A minibinder against RuvC

The target is the bacterial crossover junction endodeoxyribonuclease RuvC.

Target sequence: MIRVMGIDPGSVVTGYGVIETDGIRSFHLANGHLRLAGGSFVERLGDVHRRLAALLDEWQPAEVAVEEVFISNNAMSALKLGQARGAVITAVVARDIPVSEYAARQVKQVVTGTGGAAKSQVQRMICSHLAIAEPLQSDAADGLAVALCHAHSRTANRLAAAAGSGARVGRRRGGRGSGRGLRR

Starting binder: QNYIEIHYEESDGRSLRELIRDAAEEALRNPGAGNVQVRVRKDDGSIEVLTLYVPNEAVARAYLRLAEQ

In silico complex, binder last:
């Protein structure tokens, strides 16, 4: 079993989910969201960094998965999202935790079997995978979806590699924690 | 369809290997399935869930080899 934290960065709200998994069975440990309110945008970036750092210290995930940003047609919103994502990733990388990134379509494909799934379908499948009976907050559900995507993609990639297949799922970036990450 | 459920009860006595084998075989019978979920109802009424993410035939066959160990 390994502990995975999934993170869905947002310029206003960042969602997260924590699971333990062996790649076939996954168990929910935590979920939540970090709402960025008050102060200047710069102050809010510092706040998200510190609050995520506290979560990382609390849960001590072995691996972190982060959703790739969706490019907005609003340039200012895209810049703010990029800055918020940077605050998240630096908190993780500073702890030498390996980071993997997944496109939104990949997350949907792995969690539901279709890249075009509606958000409600993704939420239902998360609850199904994790045997959660209660409603999830939307951003927290997105965090759990990223964690599950990582758990299943990691296993499928390892099995494909063992079989000599060329197929790969997801993109990996190196970390410096218990081992060195791979580079492209 | 990109989602398959297989249901068992704990009293069926299926081992983890048998559950994985059954799921992988079902994935092979339904090309293009993304997930095969095995749900086992425990005696206390809770549900244990196993998920095989099967993006292609090679991964399905790798699960079969794993189940044979």
């Amino acid at each position: 079993m390994i502990r995975v934290m999934g993170i869905d960065p947002g310029s206003v709200v960042t969602g997260y989910g924590v699971i333990e998994t062996d790649g076939i069975r996954s168990f929910h440990l935590a979920n939540g969201h970090l709402r960025l309110a008050g102060g200047s945008f710069v102050e809010r970036l510092g706040d998200v960094h510190r609050r995520l750092a506290a979560l990382l210290d609390e849960w001590q995930p072995a691996e972190v998965a982060v959703e790739e940003v969706f490019i907005s047609n609003n340039a200012m919103s895209a810049l703010k999202l990029g800055q918020a994502r940077g605050a998240v990733i630096t908190a993780v990388v500073a702890r030498d935790i390996p980071v993997s990134e997944y496109a939104a379509r990949q997350v949907k494909q792995v969690v539901t079997g279709t890249g075009g799934a509606a958000k409600s379908q993704v939420q239902r499948m998360i609850c199904s995978h994790l045997a959660i009976a209660e409603p999830l907050q939307s951003d927290a559900a997105d965090g759990l979806a990223v964690a599950l995507c990582h758990a299943h993609s990691r296993t499928a990639n390892r099995l494909a590699a063992a079989a000599g297949s060329g197929a790969r799922v997801g993109r990996r970036r190196g970390g410096r924690g218990s081992g060195r990450g791979l580079r492209r | 369809q990109n989602y398959i459920e297989i249901h068992y009860e704990e009293s069926d006595g299926r081992s983890l290997r048998e559950l994985i084998r059954d799921a992988a075989e079902e994935a092979l019978r339904n090309p293009g399935a993304g997930n095969v979920q095995v749900r086992v109802r425990k005696d206390d009424g809770s549900i244990e869930v196993l998920t095989l993410y099967v993006p292609n035939e090679a991964v399905a066959r790798a699960y079969l080899r794993l189940a044979e160990q």

Every structure and effect on binding described here comes from a computer prediction, not a measurement.

With Gln37Glu + Arg39Gln in the binder, computed binding goes down sharply from the starting design, the initial baseline. Originally, Gln37 hydrogen-bonds to target Ser128 and His129, and Arg39 to Ser128. The mutant cannot be placed reliably on the target, so losing these bonds is only a possible cause.

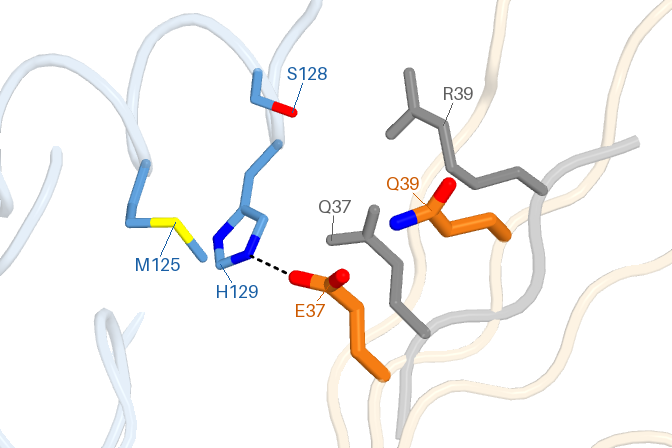
Gln37Glu + Arg39Gln near target Met125, Ser128 and His129, with old side chains gray, new ones orange and target residues blue. Here and below, any dashes link polar atoms that lie close in one sampled model; the text counts only contacts that most of the models share.

Leu16Phe + Gly34Phe + Arg39Gly is expected to hurt. Phe16 lies against target Ile24 and Arg25, where leucine only grazed Arg25, and Phe34 finds no lasting partner. Gly39 gives up the bonds to target Ser128, the binder shifts, and its Thr51 stops bonding to target His129, which may outweigh the added packing.

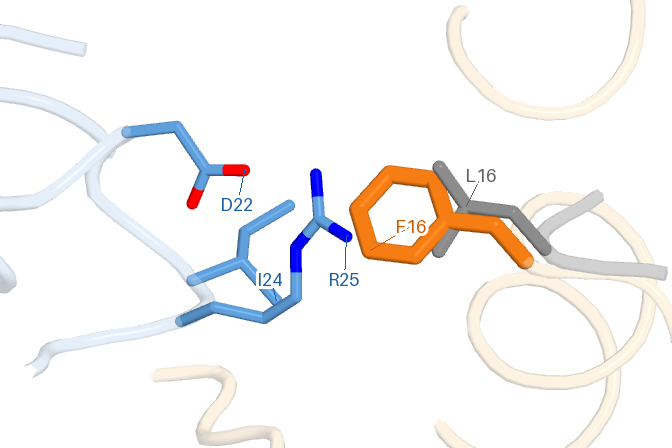
Leu16Phe beside target Asp22, Ile24 and Arg25.

Predicted binding is far weaker for Leu50Phe + Tyr63Val. In the baseline both positions rest on target Ile24, and Tyr63 also covers target Thr155 and Leu159. Enlarging one side chain and shrinking the other may spoil this fit, but the model offers no dependable arrangement to inspect.

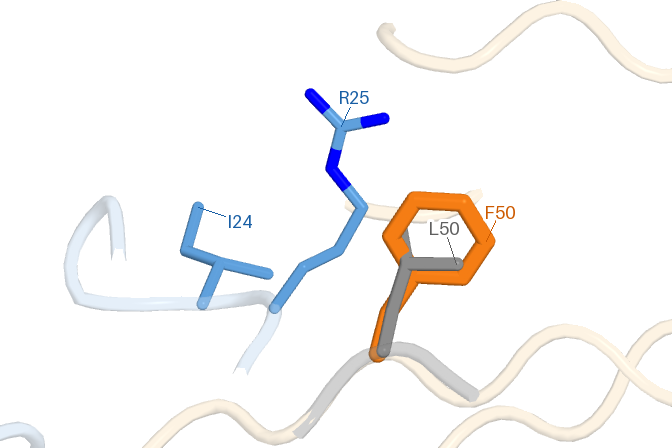
Leu50Phe beside target Ile24 and Arg25.

Leu16Tyr + Thr51Met is predicted to be advantageous and becomes the baseline. Tyr16 packs against target Ile24 and Arg25 and hydrogen-bonds to Asp22, using both its ring and its hydroxyl. Met51 keeps the backbone pairing with target Ile24 and trades threonine's bond to His129 for contact with Val110 and a backbone bond to His152. Binder Glu48 gains a salt bridge to target Arg25, although some bonds to target Ser128 go. Either swap could be responsible.

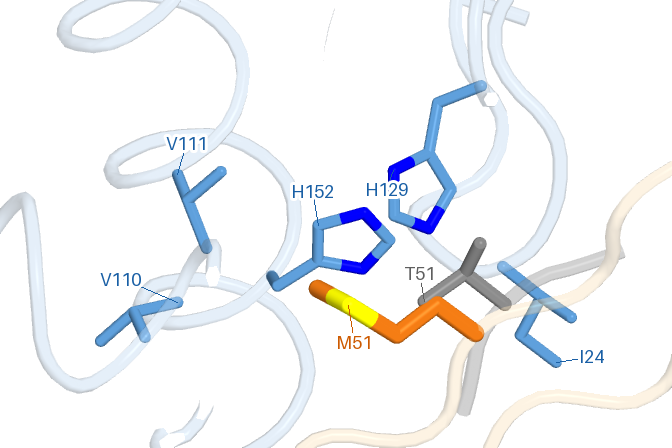
Thr51Met among target Ile24, Val110, Val111, His129 and His152.

Computed binding goes up with Gly34Pro + Ala62Gly, and both swaps are carried forward. Pro34 brushes target Gln109 and Gly113, where glycine had no steady contact, while Gly62 gives up most of alanine's contact with target Leu159. Binder Arg65 now reaches target Ala163. Proline may stiffen its loop, but the contacts give no clear explanation.

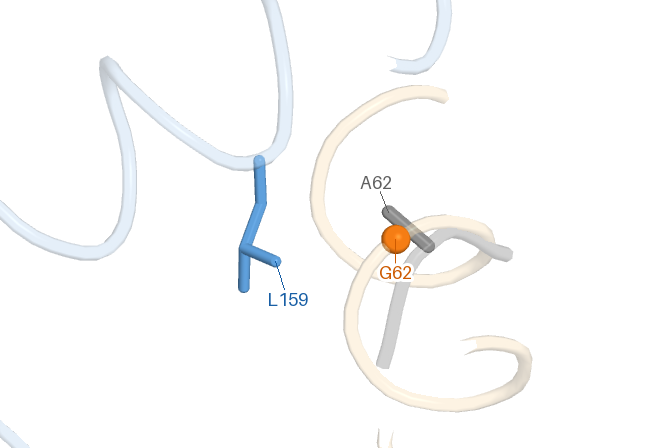
Ala62Gly beside target Leu159.

Glu48Phe + Leu50His + Leu66Asn scores far below the baseline in the prediction. Phe48 still touches target Arg25 but cannot form a salt bridge. His50 keeps leucine's partners, target Ile24 and Arg25, while Asn66 grazes target Leu159 instead of Ile24. Binder Tyr16 also leaves Ile24, so more polar surroundings may suit that hydrophobic target residue poorly.

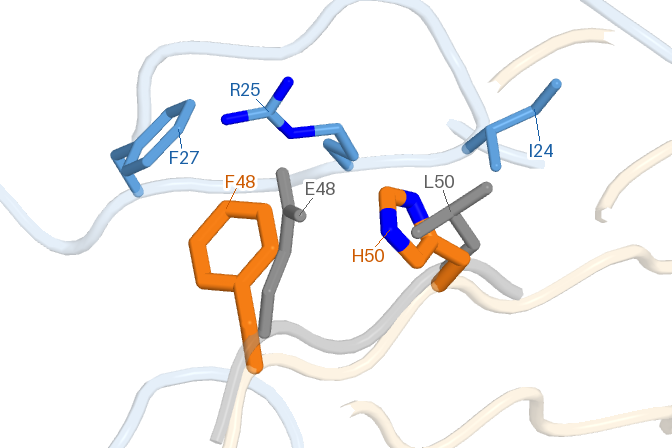
Leu50His and Glu48Phe near target Ile24, Arg25 and Phe27.

Predicted binding is weaker with Tyr16Arg + Arg39Gln. Arg16 makes a salt bridge to target Asp22 but loses the ring's packing against Ile24 and Arg25. The shorter Gln39 no longer hydrogen-bonds to target Ser128. The new charge pair apparently does not cover these losses.

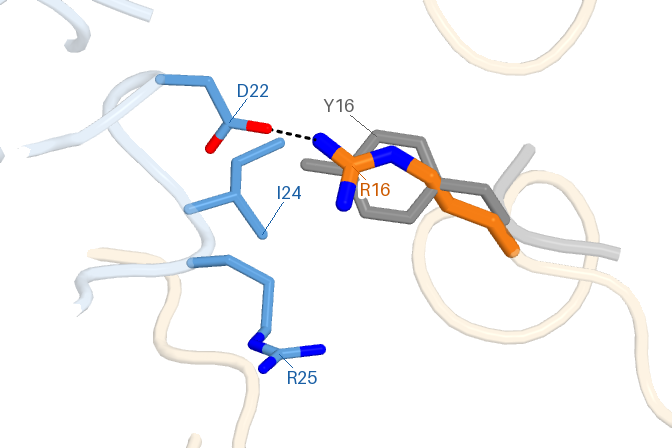
Tyr16Arg beside target Asp22, Ile24 and Arg25.

Tyr3Leu + Arg39Val + Ala58Glu is predicted to be damaging. Leu3 only skims target Thr112 and Met125, where tyrosine sat firmly on Met125, and Val39 falls short of target Ser128. Glu58, in the binder's second helix, picks up target Ala160, which seems too little compensation.

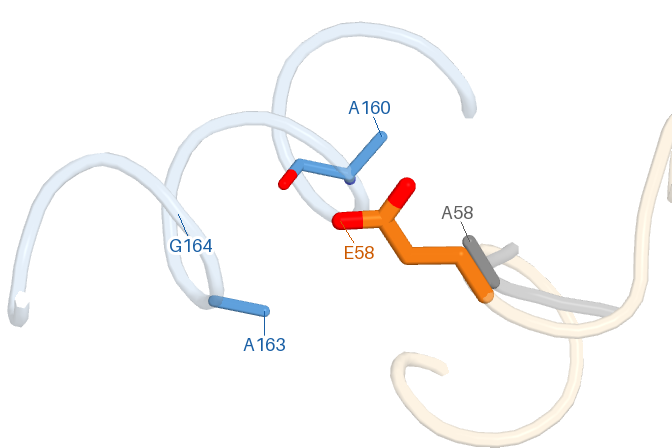
Ala58Glu near target Ala160, Ala163 and Gly164.

Computed binding goes down steeply for Ile20Tyr + Leu66Asp. Tyr20 meets target Ile24 as isoleucine did, and Asp66 exchanges a light touch on Ile24 for a salt bridge to target Arg158. Binder Tyr16 loses Ile24, and binder Asn2 leaves target Gly113 and Thr114. The larger ring may crowd the Ile24 site, or the added charge may disturb it.

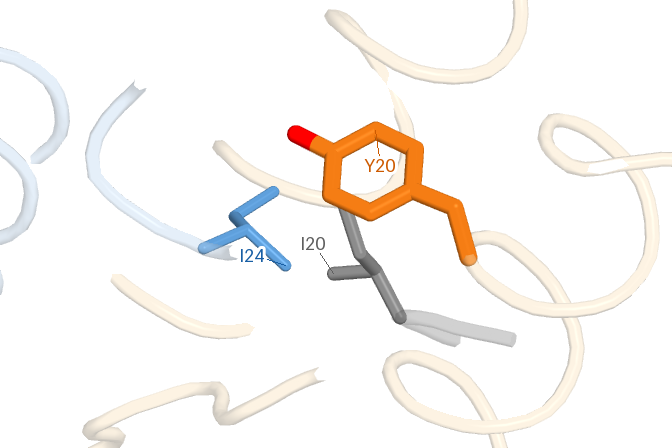
Ile20Tyr beside target Ile24.

Tyr3Glu + Tyr53Gln is expected to hurt badly. Glu3 leaves target Met125, a nonpolar partner ill suited to a carboxylate. Gln53, on the binder's third strand, still touches target Val110 and His152, though probably with less surface than a ring. Binder Asn2 also loses target Gly113 and Thr114.

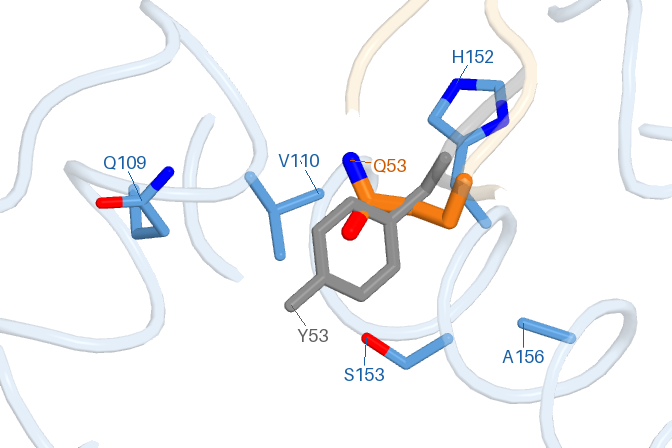
Tyr53Gln near target Gln109, Val110, His152, Ser153 and Ala156.

With Leu50Gln + Tyr53Phe, predicted binding is much weaker. Gln50 keeps target Ile24 but lets go of Arg25, and binder Glu48 loses its salt bridge there. Phe53 retains target Val110 but not His152. The cost could come from added polarity at position 50, the missing hydroxyl at 53, or both.

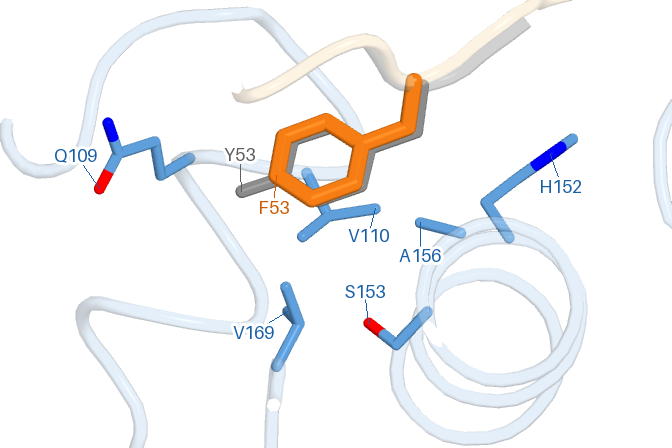
Tyr53Phe near target Gln109, Val110, His152, Ser153, Ala156 and Val169.

Predicted binding is stronger with Asn35Ile + Gln37Met + Met51Thr, which becomes the baseline. On the binder's second strand, Ile35 replaces hydrogen bonds to the target backbone with packing against Val111, Thr112 and Gly113. Met37 spreads over target Met125, Ser128 and His129, where glutamine had come to graze only Met125. The restored Thr51 regains its bond to target His129. This patch seems to suit nonpolar side chains, though no swap is tested alone.

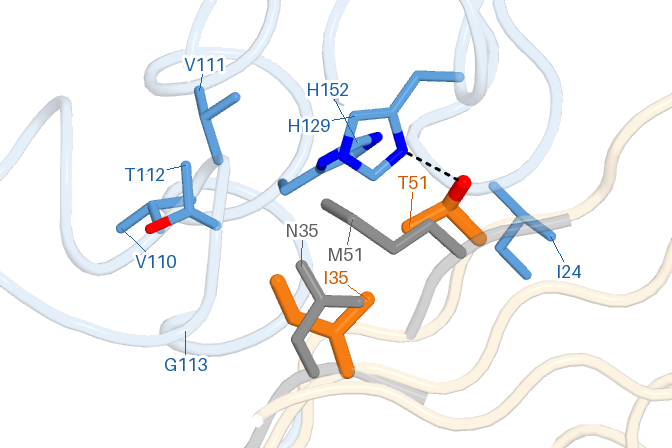
Met51Thr and Asn35Ile among target Ile24, Val110, Val111, Thr112, Gly113, His129 and His152.

Asn2Arg + Tyr63Leu is expected to hurt. Arg2 holds target Gly113 but drops Thr114. Leu63 keeps only target Leu159, whereas tyrosine also spanned Ile24 and Thr155, and the binder shifts. A ring may be needed to bridge this target loop and helix.

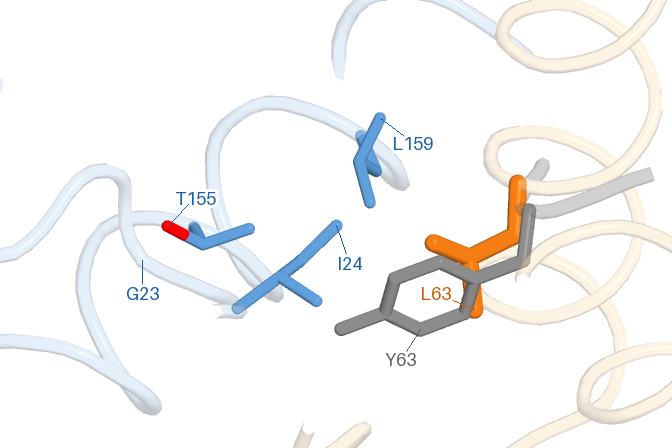
Tyr63Leu near target Gly23, Ile24, Thr155 and Leu159.

Computed binding goes down with Tyr16Ala + Glu48Gln + Val49Glu. Ala16 is too small to reach target Asp22, Ile24 or Arg25, and the neutral Gln48 loses the salt bridge to Arg25. Glu49 adds a hydrogen bond to valine's partner, target His129, apparently without making up the difference.

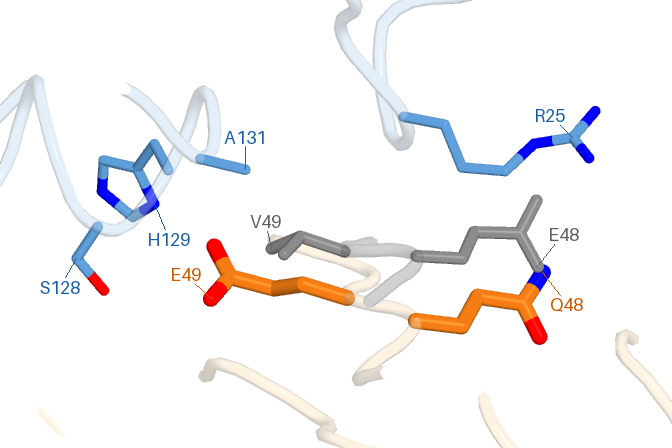
Val49Glu and Glu48Gln near target Arg25, Ser128, His129 and Ala131.

Tyr3Val + Leu50Ile is predicted to be tolerated, with no real change, and the baseline stays. Val3 still rests on target Met125, and Ile50 on target Ile24 and Arg25. Both side chains are hydrophobic and keep their partners, which plausibly explains the tie.

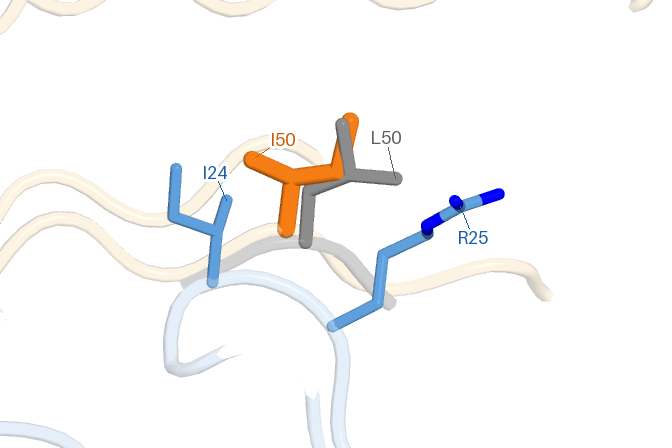
Leu50Ile beside target Ile24 and Arg25.

Predicted binding is weaker for Tyr53Met + Arg65Ile. Met53 keeps tyrosine's partners, target Val110, His152 and Ala156, but Ile65 loses target Ala163 and the binder moves. The shorter side chain at 65 or the flexible one at 53 may seat it less well.

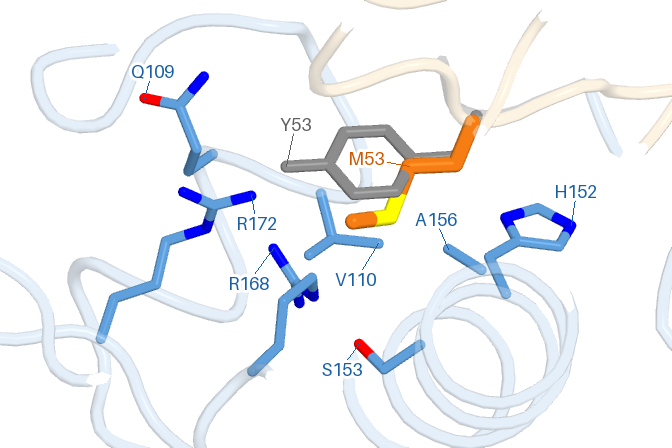
Tyr53Met near target Gln109, Val110, His152, Ser153, Ala156, Arg168 and Arg172.

Glu48Gln + Tyr63Phe leaves computed binding about level and is not kept. Phe63 covers target Ile24, Thr155 and Leu159 just as tyrosine does, while Gln48 gives up the salt bridge to target Arg25. Unless the effects cancel, neither the hydroxyl nor the charge pair matters much.

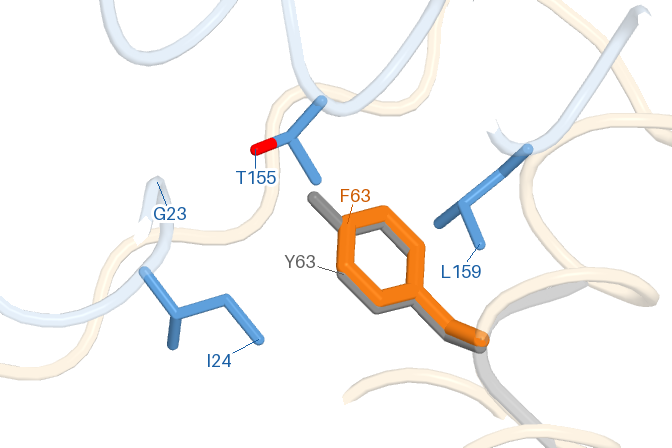
Tyr63Phe near target Gly23, Ile24, Thr155 and Leu159.

Ile20Ala + Glu48Gln + Leu52Ala scores below the baseline in the prediction. Ala20 retains only faint contact with target Ile24, Ala52 loses leucine's light touch there, and binder Tyr63 leaves target Thr155. Gln48 again lacks the salt bridge, but it was tolerated before, so the alanines are the likelier cause, perhaps by thinning the packing around Ile24.

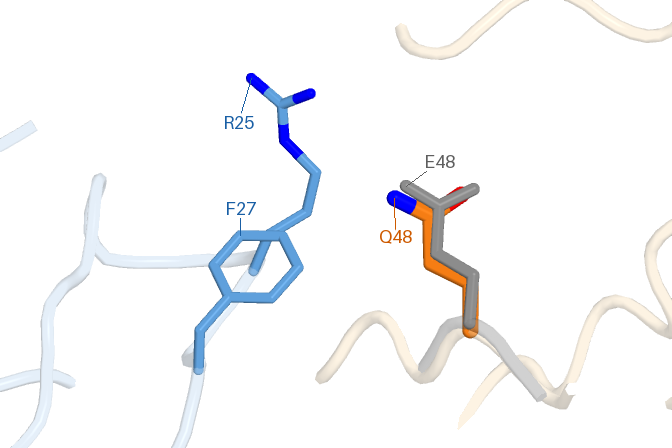
Glu48Gln beside target Arg25 and Phe27.

The best design differs from the start by Leu16Tyr + Gly34Pro + Asn35Ile + Gln37Met + Ala62Gly. Its predicted binding is far stronger, and its interface is modelled with confidence.

Final binder: QNYIEIHYEESDGRSYRELIRDAAEEALRNPGAPIVMVRVRKDDGSIEVLTLYVPNEAVARGYLRLAEQ

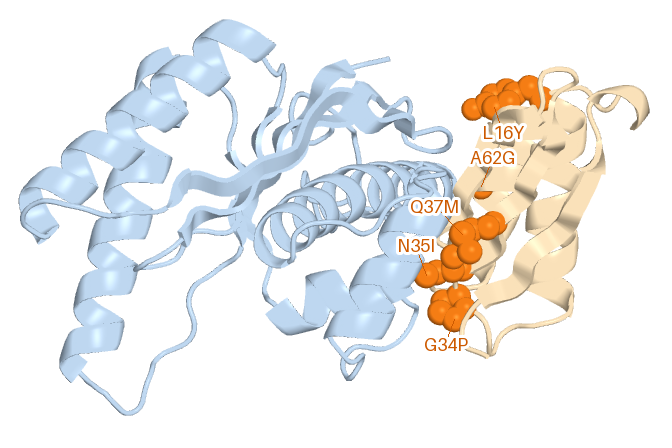
The final complex, with the target pale blue, the binder pale orange and side chains that differ from the start as orange spheres.

The predictions favor a binder that surrounds target Ile24 with hydrophobic side chains while pairing with its backbone through position 51, where threonine also bonds to target His129. That means isoleucine at binder position 20, leucine or isoleucine at 50, an aromatic ring at 63, and tyrosine at 16, which also reaches target Asp22. Along the target's Val111 to Gly113 stretch and Met125 to His129 helix, they favor nonpolar Ile35 and Met37, tyrosine or valine at 3, and Arg39 bonding to target Ser128. Binder Tyr53, over target Val110, His152 and Ala156, is best kept, while the Glu48 salt bridge looks optional.

Since swaps always come in groups, these preferences are inferences. The predictions argue against polar residues at binder positions 50 and 66, shortening 16, 20 or 39, removing the ring at 63, and trading packing for a new salt bridge.